Mutations in a 93-residue minibinder against integration host factor subunit alpha

The target was integration host factor subunit alpha from Pseudomonadota.

Target sequence: MSKTVTKNDLIQVVIDNSTLTRQDAYKLVEDFFDVMTKSLEDGDEVKVSGFGNFILRDKNPRVGRNPKTKEEFPISARRVVSFHTSNLLKEQIKDYKPE

Starting binder sequence: SLLAEVLRTGSSEALERYRSALEDLSREARRDGGRGRTRLNALLSEFFQSLERLSSSDARKLAAAMAAAMIEEFGVDDESKRQLERFIRAAQQ

Modelled complex:
């Protein structure tokens, strides 16, 4: 039975393909996500060649209005990440045949 | 490169040099803009590409693990989440 894929599986890939301990592989992975998060928070695009692009977008802040009273009230903005997959990744996934 | 040395040796000293370089580059990206961001993105791309080259029989596992980690770490919009989940499922077939 397949298990749910998680961030720990990425750490395992690092361990399997290096001489790092699990602790050091965890630190390496954590650092990459921290750096990506900070870039996104600054409004920058994160481009990972061979995988895809990420950009943090603000959901448009809106002003709601009570139609009876005409009073306005804010609808808070929020930040979400948009992901755009690379063509290379699409080709790798679609052509792969499991054994 | 610093990353290749880390992956090959597992040295604590190499890891600390690499982590320090990441932090310095992140700070420079915040100050200088374009050139620092380009270098930072190149270093992030090197991470994925280096693992992909080393784990060619595990490339689908790498892609699925990256997608899952992105969903866990980022508040992705609904369309992006569906796309990443689709790739995870396809990679597990």

All structures and binding effects described here were computed and would need confirmation by experiment.

The first design carried L15R, R19H and S45N; relative to the starting binder, the initial parent sequence, predicted binding deteriorated. R15 formed a salt bridge with target D24, but lost leucine's packing against target L28 and lay near the like charge of target K27. H19 replaced a salt bridge to target D31 with a hydrogen bond, and N45 lost serine's hydrogen bond to the target K47 backbone. These losses may have outweighed the new ion pair.

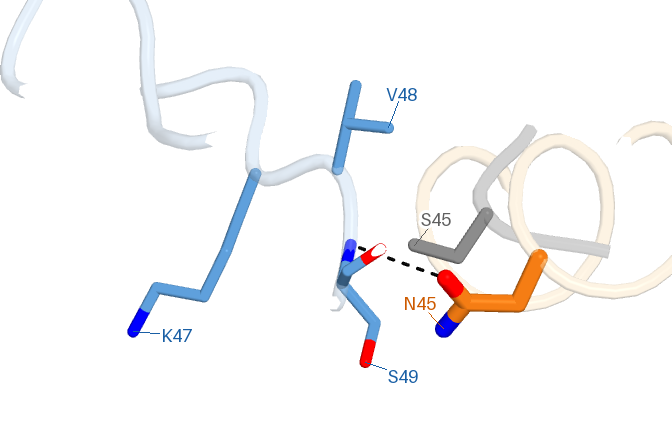
Binder S45N beside target K47, V48 and S49, with the old side chain gray, the new one orange and target residues blue. The close-ups each come from a single predicted structure, whose polar contacts are dashed; some don't hold up in repeat predictions, and the text doesn't count them.

For A64V and L84Q, the computed verdict was worse binding than the parent sequence. V64 rested against target V5, which alanine had only grazed. Q84 stayed on target F83 and added a hydrogen bond to target T85. A polar amide may suit that aromatic surface less well than leucine, although neither mutation was tested alone.

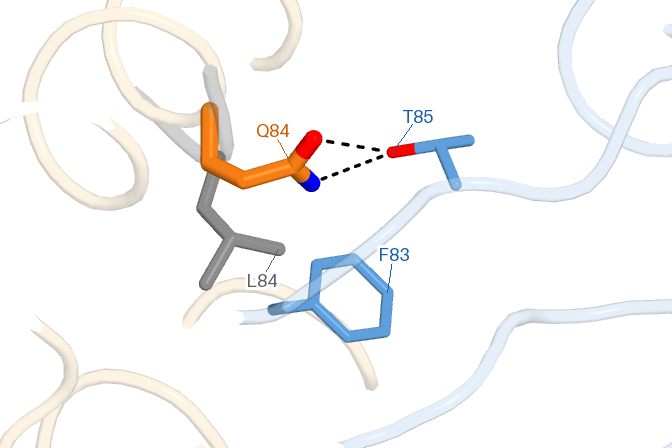
Binder L84Q beside target F83 and T85.

Introduced into the parent sequence, L54V, A68R and L84K produced a large loss in predicted binding. Previously, L54 had contacted target N17, A68 target V5 and T6, and L84 target F83. The variant could not be placed reliably on the target. Two long, charged side chains at largely nonpolar contacts were a plausible cause.

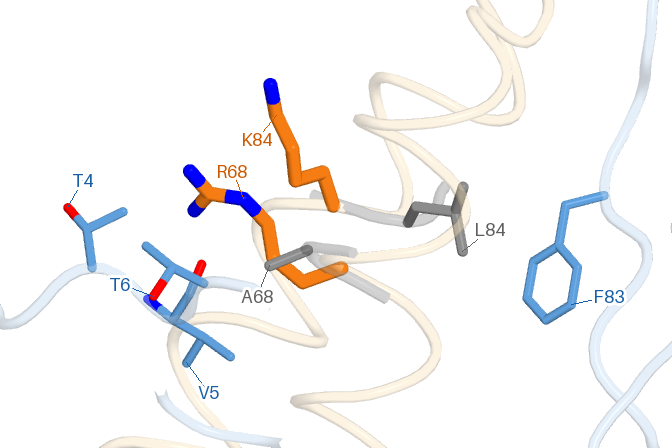
Binder A68R and L84K with target T4, V5, T6 and F83.

Carrying L54R and V76Y, the binder formed a stronger predicted interaction, and this design became the parent sequence. In the loop after binder helix 4, V76 had reached only target V81, whereas Y76 also covered target F54 and F83. R54 kept the contact with target N17 and added a hydrogen bond to its backbone. Fuller coverage of the aromatic patch, the new bond or both could have contributed.

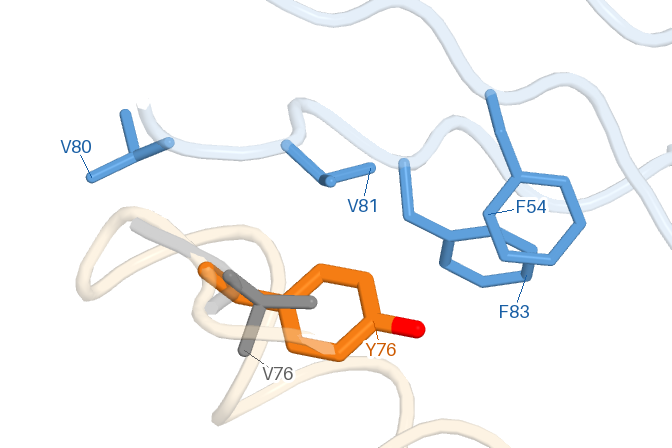
Binder V76Y among target F54, V80, V81 and F83.

With A64S, M70D and L84I, modelled binding deteriorated sharply relative to the parent sequence, and no dependable complex emerged. M70, in binder helix 4, had occupied a hydrophobic cluster of target F32, F33, M36, F51 and F54. Burying a carboxylate there was probably more costly than the milder changes at A64, near target V5, and L84, against target F51 and F83.

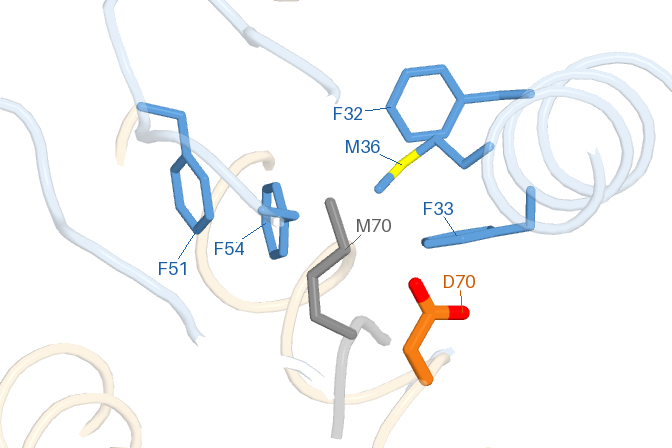
Binder M70D, overlaid on the parent pose, with target F32, F33, M36, F51 and F54.

The predicted verdict on F48Y, A63Q and E73T was improved binding, and all three entered the parent sequence. Where alanine had scarcely reached the target, Q63 lay against target L89 and hydrogen-bonded to target Q92 and Y96. Y48 preserved the ring's contacts with target V48, G50 and F51. T73 remained on target F33 but gave up a salt bridge to target K7. Glutamine's longer reach offered one explanation, though its contribution was not isolated.

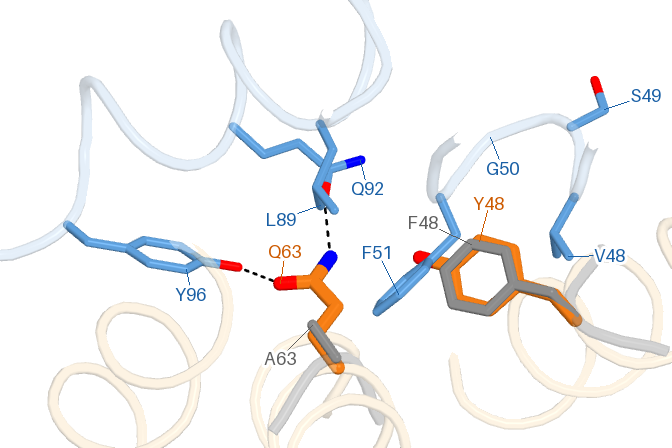
Binder F48Y and A63Q with target V48, S49, G50, F51, L89, Q92 and Y96.

Introducing L15F, A69L and D77L produced essentially no net change in predicted binding, and the parent sequence was retained. F15 extended its contact from target D24 to K27 and L28, while L69 exchanged target L10 for K7 and kept F33. L77 met target F83 but lost the hydrogen bonds to target S82 and the V81 backbone. Added packing may have offset the lost polar interactions.

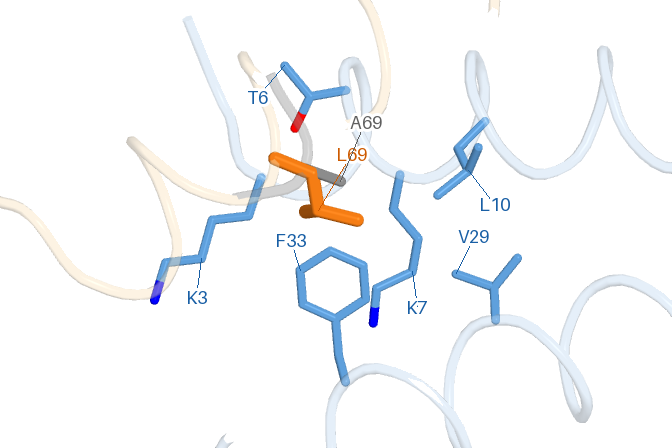
Binder A69L with target K3, T6, K7, L10, V29 and F33.

Bearing L44K, Y48E and A68P, the binder was predicted to interact far more weakly than the parent sequence, with no credible bound arrangement. In binder helix 3, L44 had covered target F32 and V35, and Y48 target V48, G50 and F51. Charges probably suited these nonpolar sites poorly. A68 had lacked a persistent contact, but proline could have distorted helix 4.

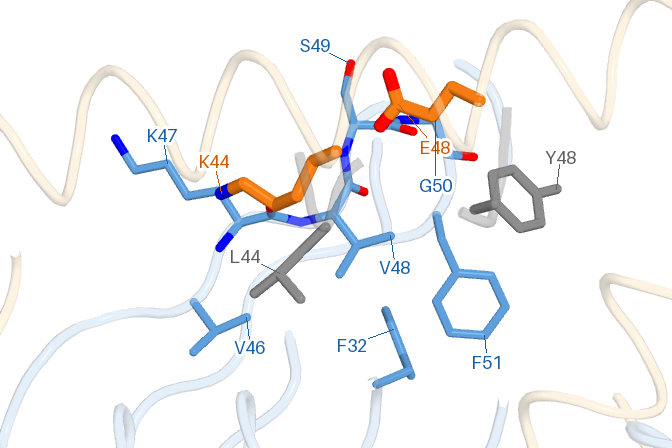
Binder Y48E and L44K, overlaid on the parent pose, with target F32 and V46 through F51.

With F74L alone, computed binding persisted roughly unchanged, and the mutation was not adopted. Leucine met the same target residues as phenylalanine (M36, T37, L40 and V81), suggesting that this loop position did not require an aromatic ring to fill its hydrophobic site.

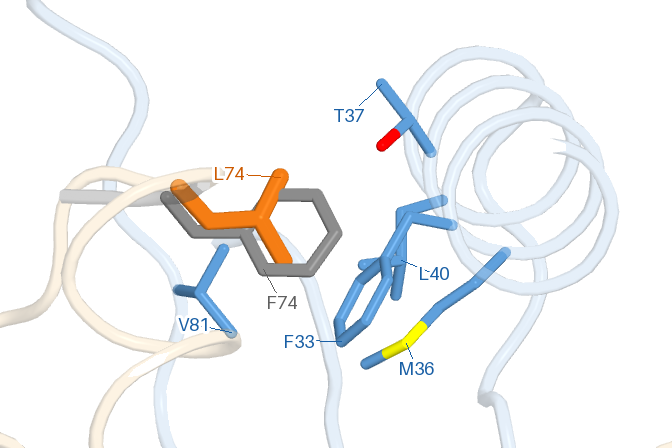
Binder F74L with target F33, M36, T37, L40 and V81.

For R60Y, A67V and F74Q, the modelled verdict was weaker binding than the parent sequence. Y60 stayed against target Y96, and V67 made fuller contact with target F51. Q74 hydrogen-bonded to target T37 and kept V81, but lost M36 and L40. Because leucine had been tolerated here, reduced hydrophobic packing was a reasonable, unproven explanation.

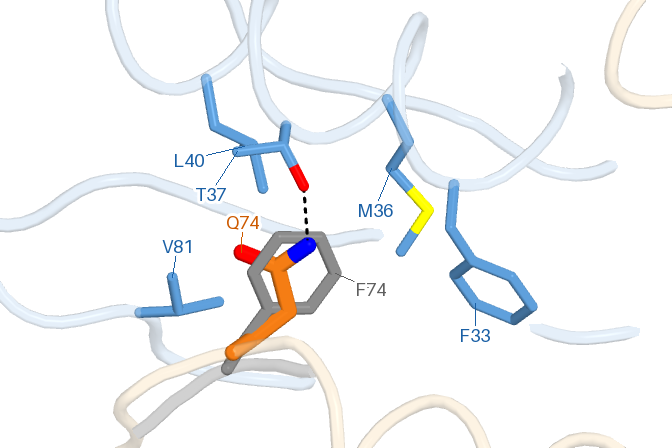
Binder F74Q with target F33, M36, T37, L40 and V81.

Introduced into the parent sequence, M70A produced no appreciable change in predicted binding and was not kept. Alanine retained target F54 but lost methionine's contacts with target F32, F33 and M36, so the contacts did not explain the tolerance. It suggested that any harm from the earlier M70D came from charge rather than lost bulk.

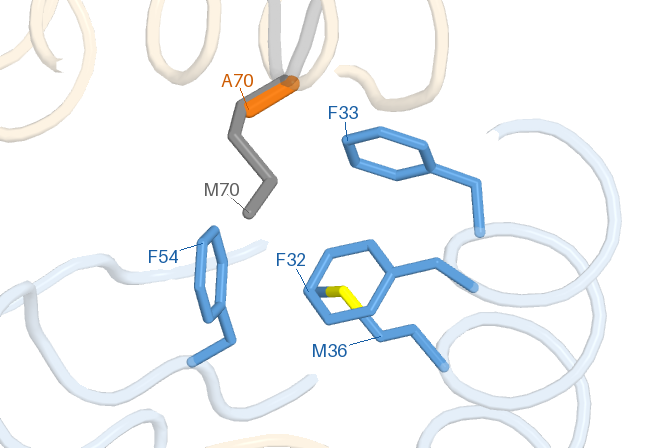
Binder M70A with target F32, F33, M36 and F54.

Carrying L7Q, N41T and Y76F, the binder formed a much weaker predicted interaction than the parent sequence. L7, in binder helix 1, had rested on target S18 and shared a backbone hydrogen bond with target T19; Q7 held no consistent contact. T41 still touched target K47 but lost the bond to its backbone and the packing against target V46. F76 retained tyrosine's partners, making the other two mutations likelier causes.

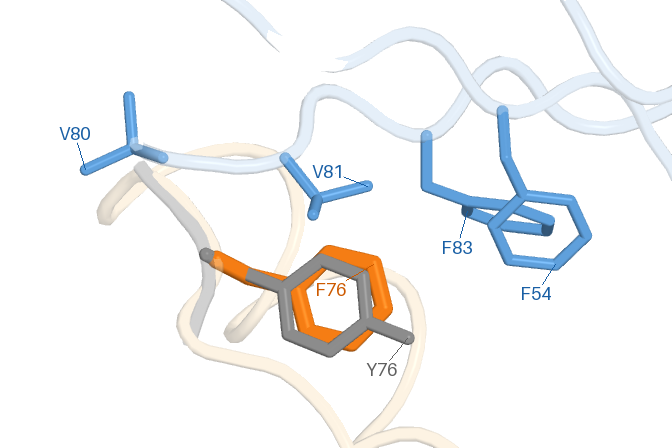
Binder Y76F with target F54, V80, V81 and F83.

With V6A, predicted binding improved, and the mutation joined the parent sequence. Valine had pressed against target L20, which alanine only brushed. Neighbouring binder L7 now reached target L20, and binder L7 and R8 gained backbone hydrogen bonds to target T19. The smaller side chain may have let helix 1 settle closer to this target loop.

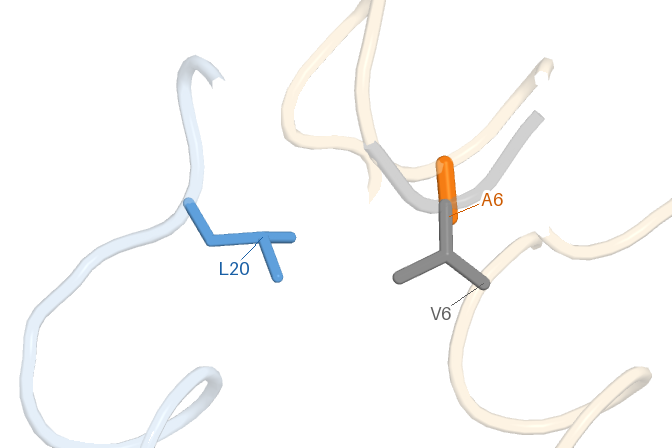
Binder V6A beside target L20.

The computed verdict on S55A was steady binding, leaving the parent sequence in place. Serine and alanine alike made only marginal contact with target N17, so the hydroxyl at this helix 3 position apparently contributed little.

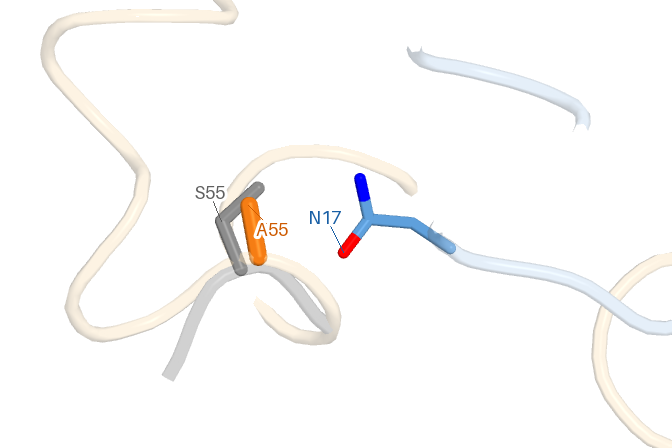
Binder S55A beside target N17.

Introducing L51I and Y76W left predicted binding about level with the parent sequence, and neither was retained. I51 loosened leucine's contact with target V14, while W76 covered the same target F54, V81 and F83 as tyrosine. The larger ring found no new partner, suggesting that tyrosine already spanned the patch.

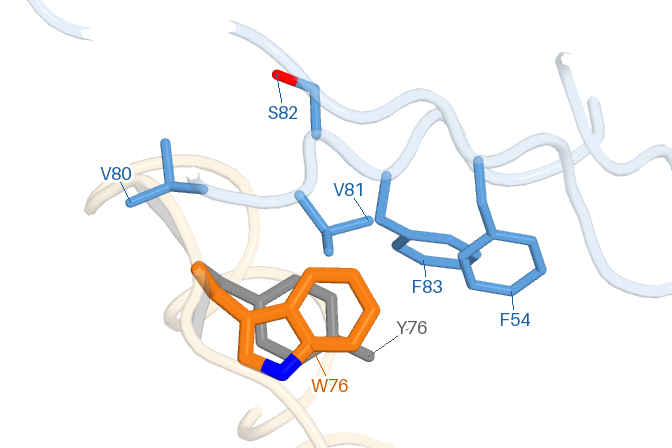
Binder Y76W with target F54, V80, V81, S82 and F83.

Carrying S55A, L62F and F87L, the binder formed a stronger predicted interaction than the parent sequence, and all three were kept. F62 added target L10 to the existing contact with target V13. In helix 5, L87 kept target F51, L89 and I93 but released F83 and T85, while nearby binder A90 gained target I93. A55 still only skimmed target N17 and had been neutral alone, so hydrophobic repacking at 62, 87 or both was the likelier source of the gain.

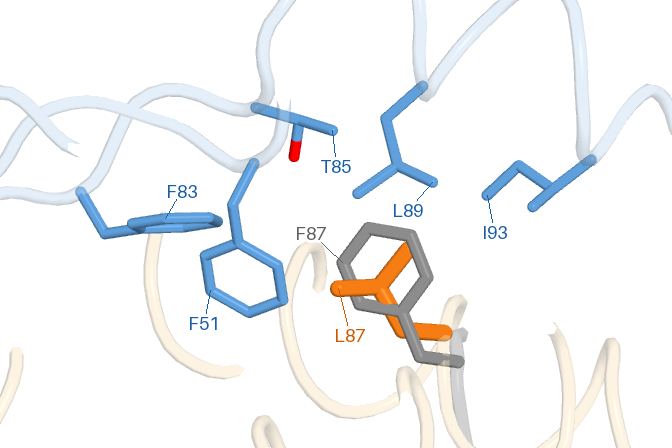
Binder F87L with target F51, F83, T85, L89 and I93.

This design was the best overall, combining V6A, F48Y, L54R, S55A, L62F, A63Q, E73T, V76Y and F87L. Its interface was modelled with confidence, and its predicted binding was far better than that of the starting binder.

Final binder sequence: SLLAEALRTGSSEALERYRSALEDLSREARRDGGRGRTRLNALLSEFYQSLERRASSDARKFQAAMAAAMIETFGYDDESKRQLERLIRAAQQ

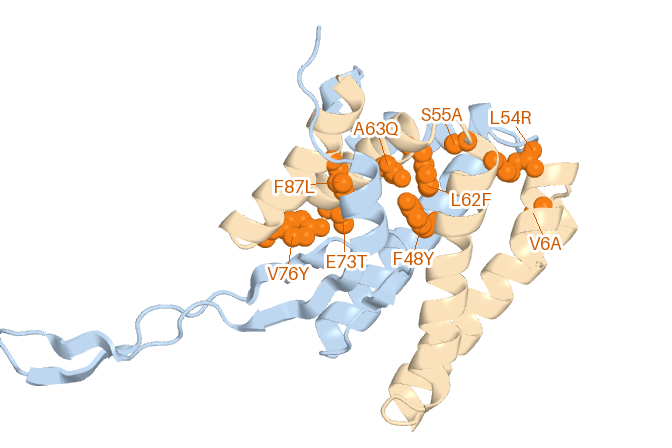
The final complex, with the target pale blue, the binder pale orange and side chains that differ from the start as orange spheres.

Overall, the predictions favored broad hydrophobic coverage of this target. Binder L44, F47, Y48, M66 and M70 covered the region around target F32 and F51, although alanine was tolerated at 70. The binder loop suited phenylalanine or leucine at 74 and a large aromatic at 76, facing target F54, V81 and F83. The best design also had phenylalanine at 62 and leucines at 84 and 87.

Around this core, the predictions favored a small residue at binder position 6, with L7 against the target loop at T19. The preferred designs had hydrogen bonds from binder N41, R54 and Q63 to target K47, N17 and Q92, respectively, and the best retained salt bridges from binder R19, R30 and R37 to target D31, D42 and D44. Changes to avoid, each inferred from designs with several mutations, were charges at binder positions 44, 48, 70 and 84, glutamine at 7, 74 or 84, threonine at 41, and proline or arginine at 68.